A minibinder against a MutT/nudix family protein

Consider a phenylalanine near the amino terminus of our target, a bacterial MutT/nudix family protein. It projects from a largely hydrophobic helix, and both the first and third helices of our 92-residue starting binder gather around its ring. The binder's second helix meets a loop tyrosine and a glutamate.

Here is the target: MKLKHLFFKTATLCIRKFQSLSGIKTLGARALILNESNQILLVKHTYQPHWHLPGGGVKKGESAQEALIRELKEEVGIIPNEEPQLFGIYLNTYMGINDYPVIFIIKNFSAEKAYSPEIEQMLWCDYGNLPERVSPGTQRRLDEFFSQKDRSDTW

Here is the starting binder: SERYEKIWDEIFELFKILKILYKELEKEYPELKGMIKRLFKLIKELRKFKKKGEIYSSEANRALFEFFKILDYFVKMVRKLDKARKARKAAQ

The predicted pose of the binder on its target:
């Protein structure tokens, strides 16, 4: 039996045990960032194939808004010049875990150079010309914002 | 809980295997190098939480969730790539 087989068997068992846990909840903050041309900023990480909204997890001792501001500067070099506006809070159930993305709108910002080795690409997109692999949850948020679809409470 | 604490121990056992194997995995699955690097980064963070006795903090919970999210996706992508390789070899 190869060491590779042992790794994947062990990983699968660990994943199953993690999925059986109850009561774990996570909180994340992401942003709909619009430039003067009404284009939206999407990112693609090196470790997954889909385009999604920039942002990240909320850390100990910070609000969702504080986490967003920190993550935007780190990932994409965006610094809001106004208080981000709350757009929506969603439930995303994944691997038996309840994750709660908090989505903000930012229209007034400064940009600086960011260096993040985990960001493969950033793209300012027209809503009518999105890249091919936008994550489904991101697509739904764009549809809610641009096409005035009723907002869901699920991701 | 005891199940939660055991998961942390099992992650570190899994990490011992990954440390031996990662160069082979990166060579065999170059498309997944970013996921492997992310797993190492997250394991280092989880080890720090464990050493500090902080495995129940919200930050540790977030790191744990991100680790399993990437691990699950990595396992699924390896299966997908292996299936694609089998199909190509059968057609040759």

Structures and outcomes alike are computed, not measured, with each effect resting on a score for the predicted interface. Each step makes replacements in the best design so far and is compared with it.

1. We begin with Arg3Lys, Tyr4Ile and Ile7Arg in helix 1 and Phe65Ala in helix 3. The result is superior by the score. Binder positions 3 and 4 only graze the target, while Arg7 lies against its Phe18 and, despite the like charge, Lys17. Ala65 keeps only target Ile97 from the ring's broad footprint. These contacts do not explain the gain, and all four replacements go forward together.

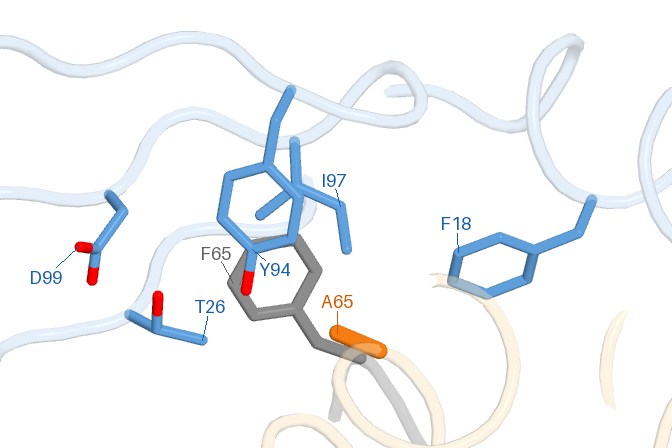
Phe65Ala beside target Phe18, Tyr94 and Ile97, with the old side chain gray, the new one orange and target residues blue. In every panel, a dashed line is a polar contact in that particular model; the discussion ignores those that don't recur across predictions.

2. Next come Leu14Val, Arg38Gln, Arg62Tyr and Ala65Leu, spread over all three helices. By the score, this design is inferior. Val14 loses target Thr10 and Ala11, and the salt bridges from binder positions 38 and 62 to target Glu118 and Asp99 disappear. Leu65 reaches target Phe18 and Thr26, but that extra packing apparently cannot compensate.

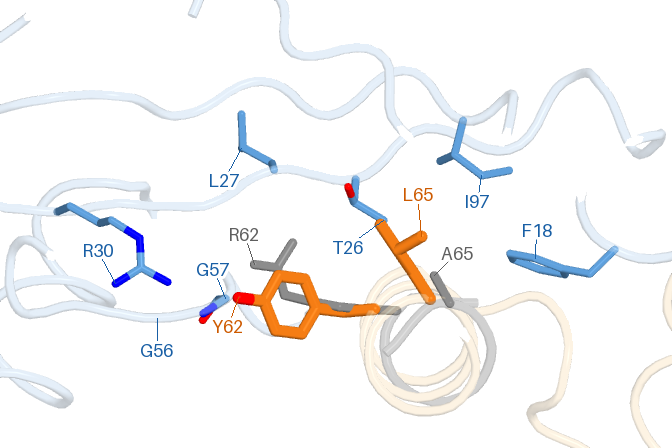
Arg62Tyr and Ala65Leu among target Phe18, Thr26, Gly57 and Ile97.

3. Phe68Met and Asp72Trp, both in helix 3, prove inferior by the score. Met68 retains the ring's target partners, Cys14, Ile15 and Phe18, and adds Met95, which Trp72 lets go. A flexible chain may fill this hydrophobic patch less well than a ring, or tryptophan may be too bulky.

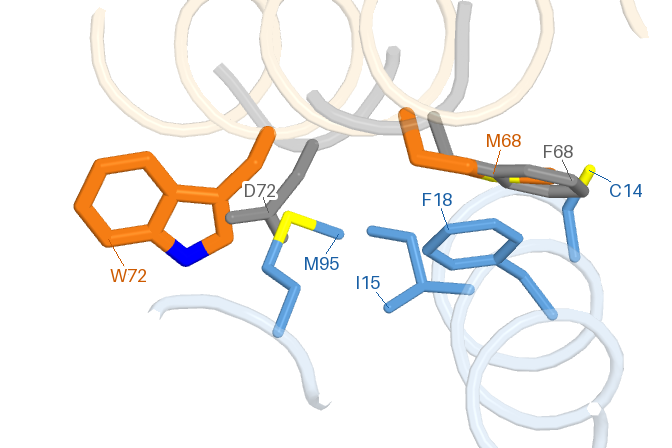
Phe68Met and Asp72Trp with target Cys14, Ile15, Phe18 and Met95.

4. Now take Tyr29Met in a loop, with Ile70Val, Asp82Val and Arg85Pro in helix 3. The score rates this far inferior. Val82 still touches target Lys4 but cannot pair with its charge. Position 85 has no lasting target contact before or after, so any harm from proline probably comes through disturbing the helix.

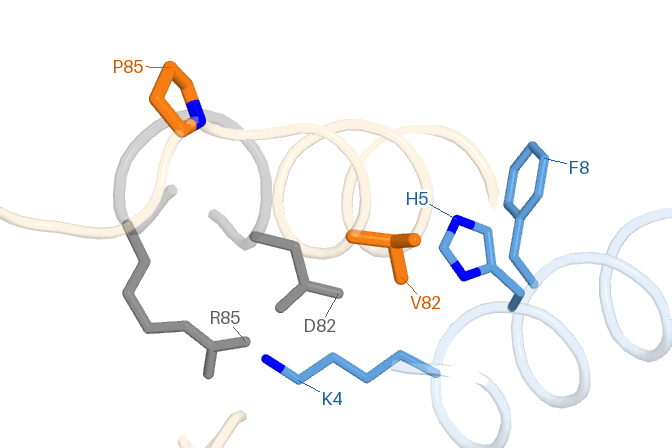
Asp82Val and Arg85Pro, shown with target Lys4, His5 and Phe8.

5. Arg62Lys, on its own, is inferior by the score. Lysine preserves the salt bridge to target Asp99 and the contact with Thr26, but loses Gly57 and the hydrogen bond to the Leu27 backbone. We can infer that this helix 3 position needs something besides positive charge.

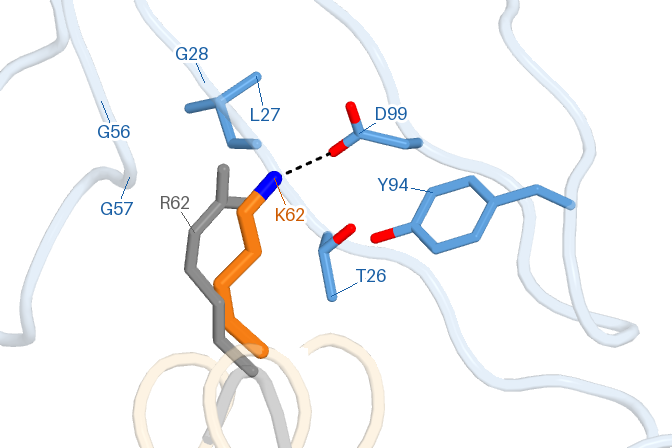
Arg62Lys near target Thr26, Leu27, Gly57 and Asp99.

6. Pairing Arg62Tyr with Val78Leu gives a design superior by the score, and both carry forward. Tyr62 gives up the salt bridge but stays against target Thr26 and Gly57, hydrogen bonding to the latter's backbone. The longer Leu78 reaches target Phe7 as well as Phe8. Either could drive the gain; recall that Tyr62 also belonged to the inferior combination in step 2.

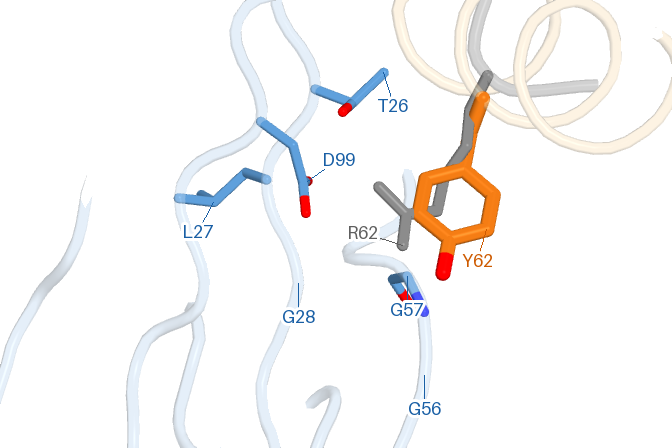
Arg62Tyr near target Thr26, Leu27, Gly57 and Asp99.

7. Turning to helix 2, Met35Gln and Lys41Tyr come out inferior by the score. Gln35 still meets target Tyr47, though with a more polar side chain. Tyr41 forfeits the salt bridge to target Glu118 and finds no lasting partner, a plausible source of the decline.

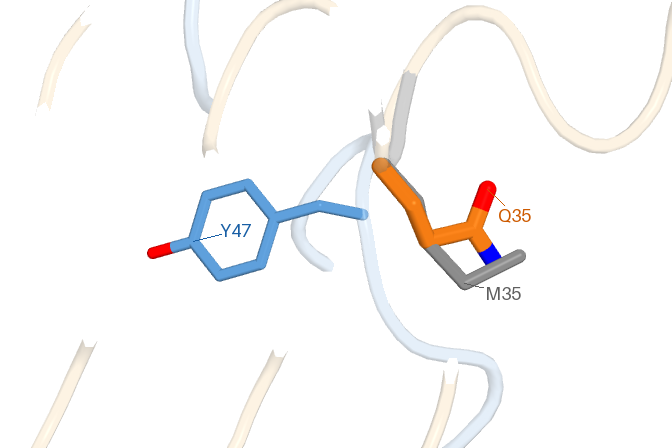
Met35Gln beside target Tyr47.

8. This step combines Ile17Tyr, Leu21Tyr, Arg38Phe and Asp72Trp, and is far inferior by the score. In helix 1, Tyr17 loses target Leu3 and Phe7, while Tyr21 keeps its neighbours. Phe38 remains against target Tyr47 and Glu118 but has no charge for a salt bridge. Crowding and lost charge pairing may both contribute.

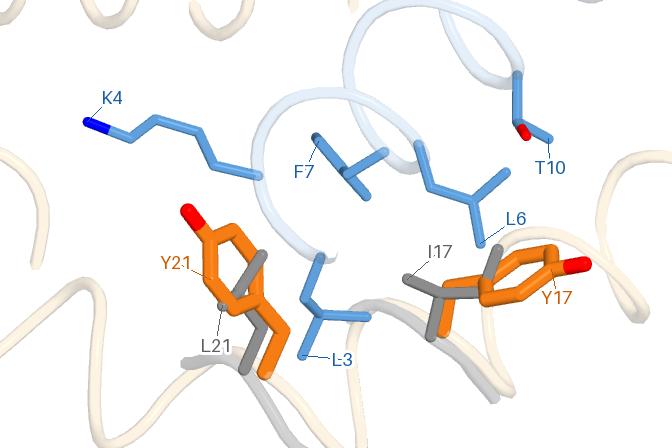
Ile17Tyr and Leu21Tyr with target Leu3, Lys4, Leu6, Phe7 and Thr10.

9. What about Arg38His with Asp72Asn? The score finds the pair inferior. His38 keeps target Tyr47 but exchanges the Glu118 salt bridge for a hydrogen bond, while Asn72 holds target Met95 and adds Ile15. Histidine is mostly neutral, so it may be a poorer partner for a carboxylate.

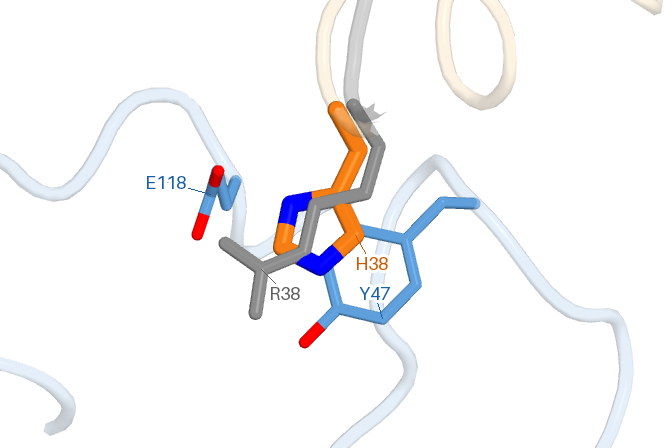
Arg38His with target Tyr47 and Glu118.

10. The single replacement Asn61Tyr, early in helix 3, is inferior by the score. Both side chains rest against Ile24 in a target loop, so the larger ring gains no new partner. The contacts leave this decline unexplained.

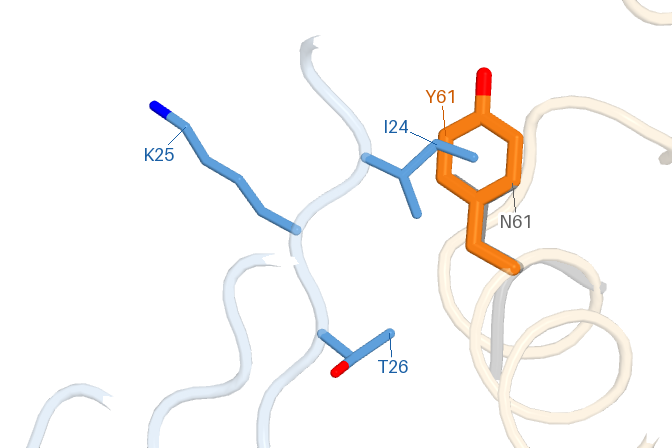
Asn61Tyr alongside target Ile24, Lys25 and Thr26.

11. With Glu10Gln and Arg38His, we get a design inferior by the score. Gln10 loses its salt bridge to target Lys17, which it now only brushes, and His38 again offers target Glu118 a hydrogen bond in place of a charge pair. Every variant lacking binder Arg38 has fared worse, although none changes it alone.

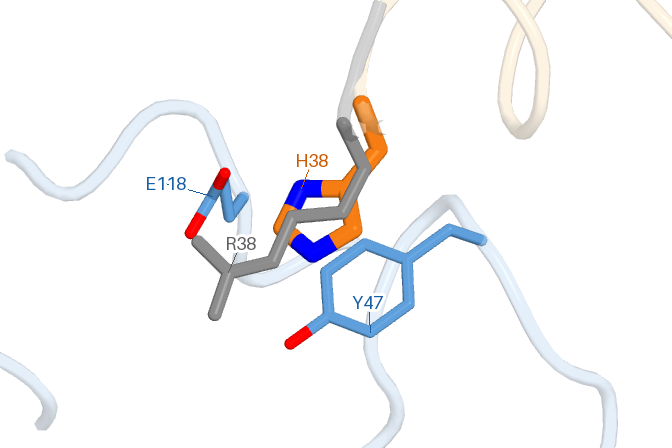
Arg38His next to target Tyr47 and Glu118.

12. Late in helix 3, Arg79Lys and Asp82Leu are about level by the score, and are not kept. Lys79 drops the hydrogen bond to target Thr12, and Leu82 trades target Lys4 for Phe8. Binder Glu24 picks up a salt bridge to that lysine, which, with the new hydrophobic contact, may offset the losses.

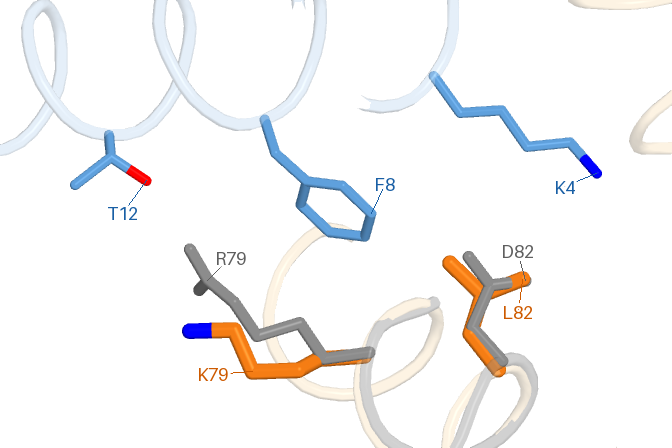
Asp82Leu and Arg79Lys with target Lys4, Phe8 and Thr12.

13. Glu59Asp shortens a side chain near the start of helix 3 by one methylene. It is superior by the score and joins the best design so far. Glutamate lies against target Lys59 and Lys60, whereas aspartate hydrogen bonds to the Lys60 backbone. The charge is unchanged, which suggests that placement of the carboxylate is what counts.

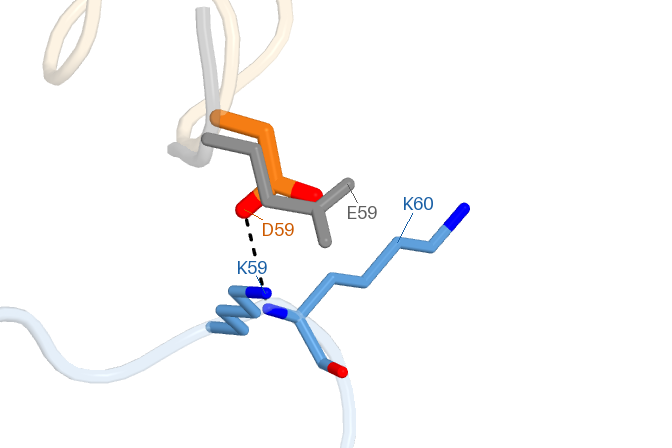
Glu59Asp beside target Lys59 and Lys60.

14. At the same position, Asp59Trp is far inferior by the score. The hydrogen bond to target Lys60 goes, and the binder shifts, with Trp59 settling against target His45, His52 and Gly55. Binder Met35 and Arg38 both leave target Tyr47. New hydrogen bonds and salt bridges form, but apparently cannot repay the disruption along helix 2.

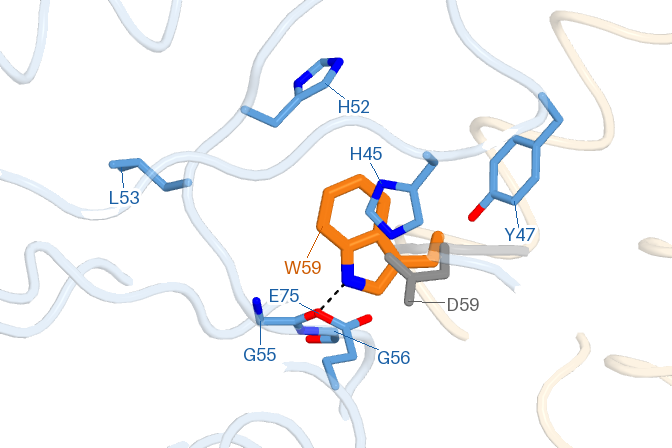
Asp59Trp near target His45, His52, Gly55 and Glu75, with the old binder laid onto the new pose.

15. In the middle of helix 3 we try Leu71Phe, which the score judges far inferior. The ring keeps target Ala11 and Ile15 and adds Phe7. Elsewhere, binder Ile17 and Asp82 lose packing against target Thr10 and Lys4, respectively. The likely reading is that extra bulk disturbs an already close fit.

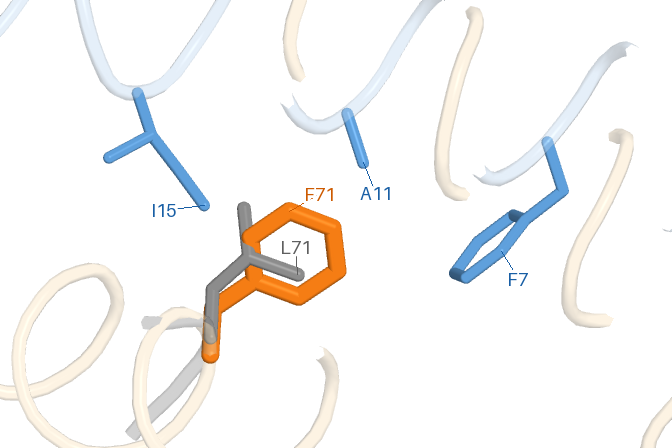
Leu71Phe among target Phe7, Ala11 and Ile15.

16. Leu14Trp in helix 1 and Ser58Ala in helix 3 are together far inferior by the score. Trp14 meets the same target residues, Phe7, Thr10 and Ala11, but binder Leu71 loses Ala11, as though the indole wedges the helices apart. Ala58 gives up only a glancing contact with target Lys60, making tryptophan the likelier cause.

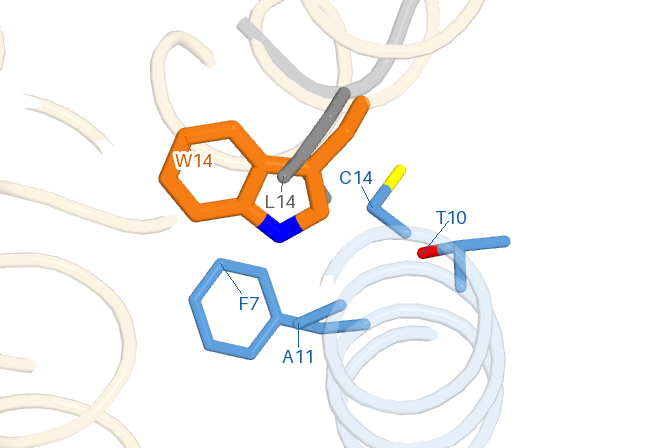
Leu14Trp among target Phe7, Thr10, Ala11 and Cys14.

The overall best design comes from step 13 and carries Arg3Lys, Tyr4Ile, Ile7Arg, Glu59Asp, Arg62Tyr, Phe65Ala and Val78Leu. It is far superior to the start by the score, and its interface is predicted with confidence.

Here is its sequence: SEKIEKRWDEIFELFKILKILYKELEKEYPELKGMIKRLFKLIKELRKFKKKGEIYSSDANYALAEFFKILDYFVKMLRKLDKARKARKAAQ

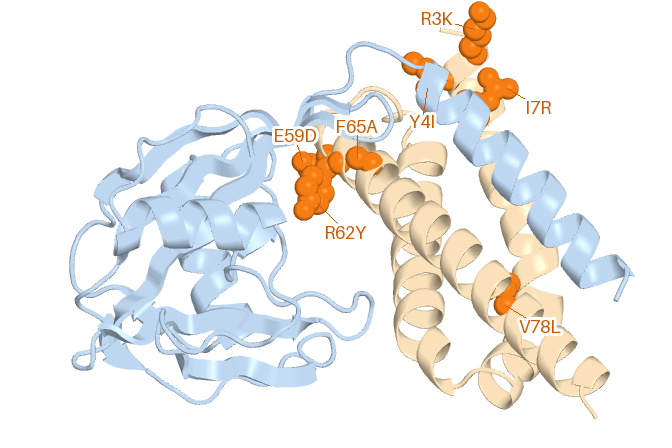
The final complex, with the target pale blue, the binder pale orange and side chains that differ from the start as orange spheres.

So what does this target want? Along its hydrophobic helix, around Phe7 and Phe8, the predictions favor medium-sized aliphatic side chains: binder Leu14, Ile17, Leu21, Leu71 and Leu78, accompanied by the ring of Phe68. They also favor complementary charges, with binder Arg38 and Lys41 facing target Glu118 and binder Glu10 facing target Lys17. Most of that evidence comes from combined replacements.

At the target's loops, the predictions favor side chains that hydrogen bond to backbone: aspartate at binder position 59, and tyrosine or arginine rather than lysine at 62. A small alanine is tolerated at 65. They argue against removing the charge partners of target Glu118, and against adding aromatic bulk, most clearly at binder positions 59 and 71, also at 61, and probably at 14 and 17.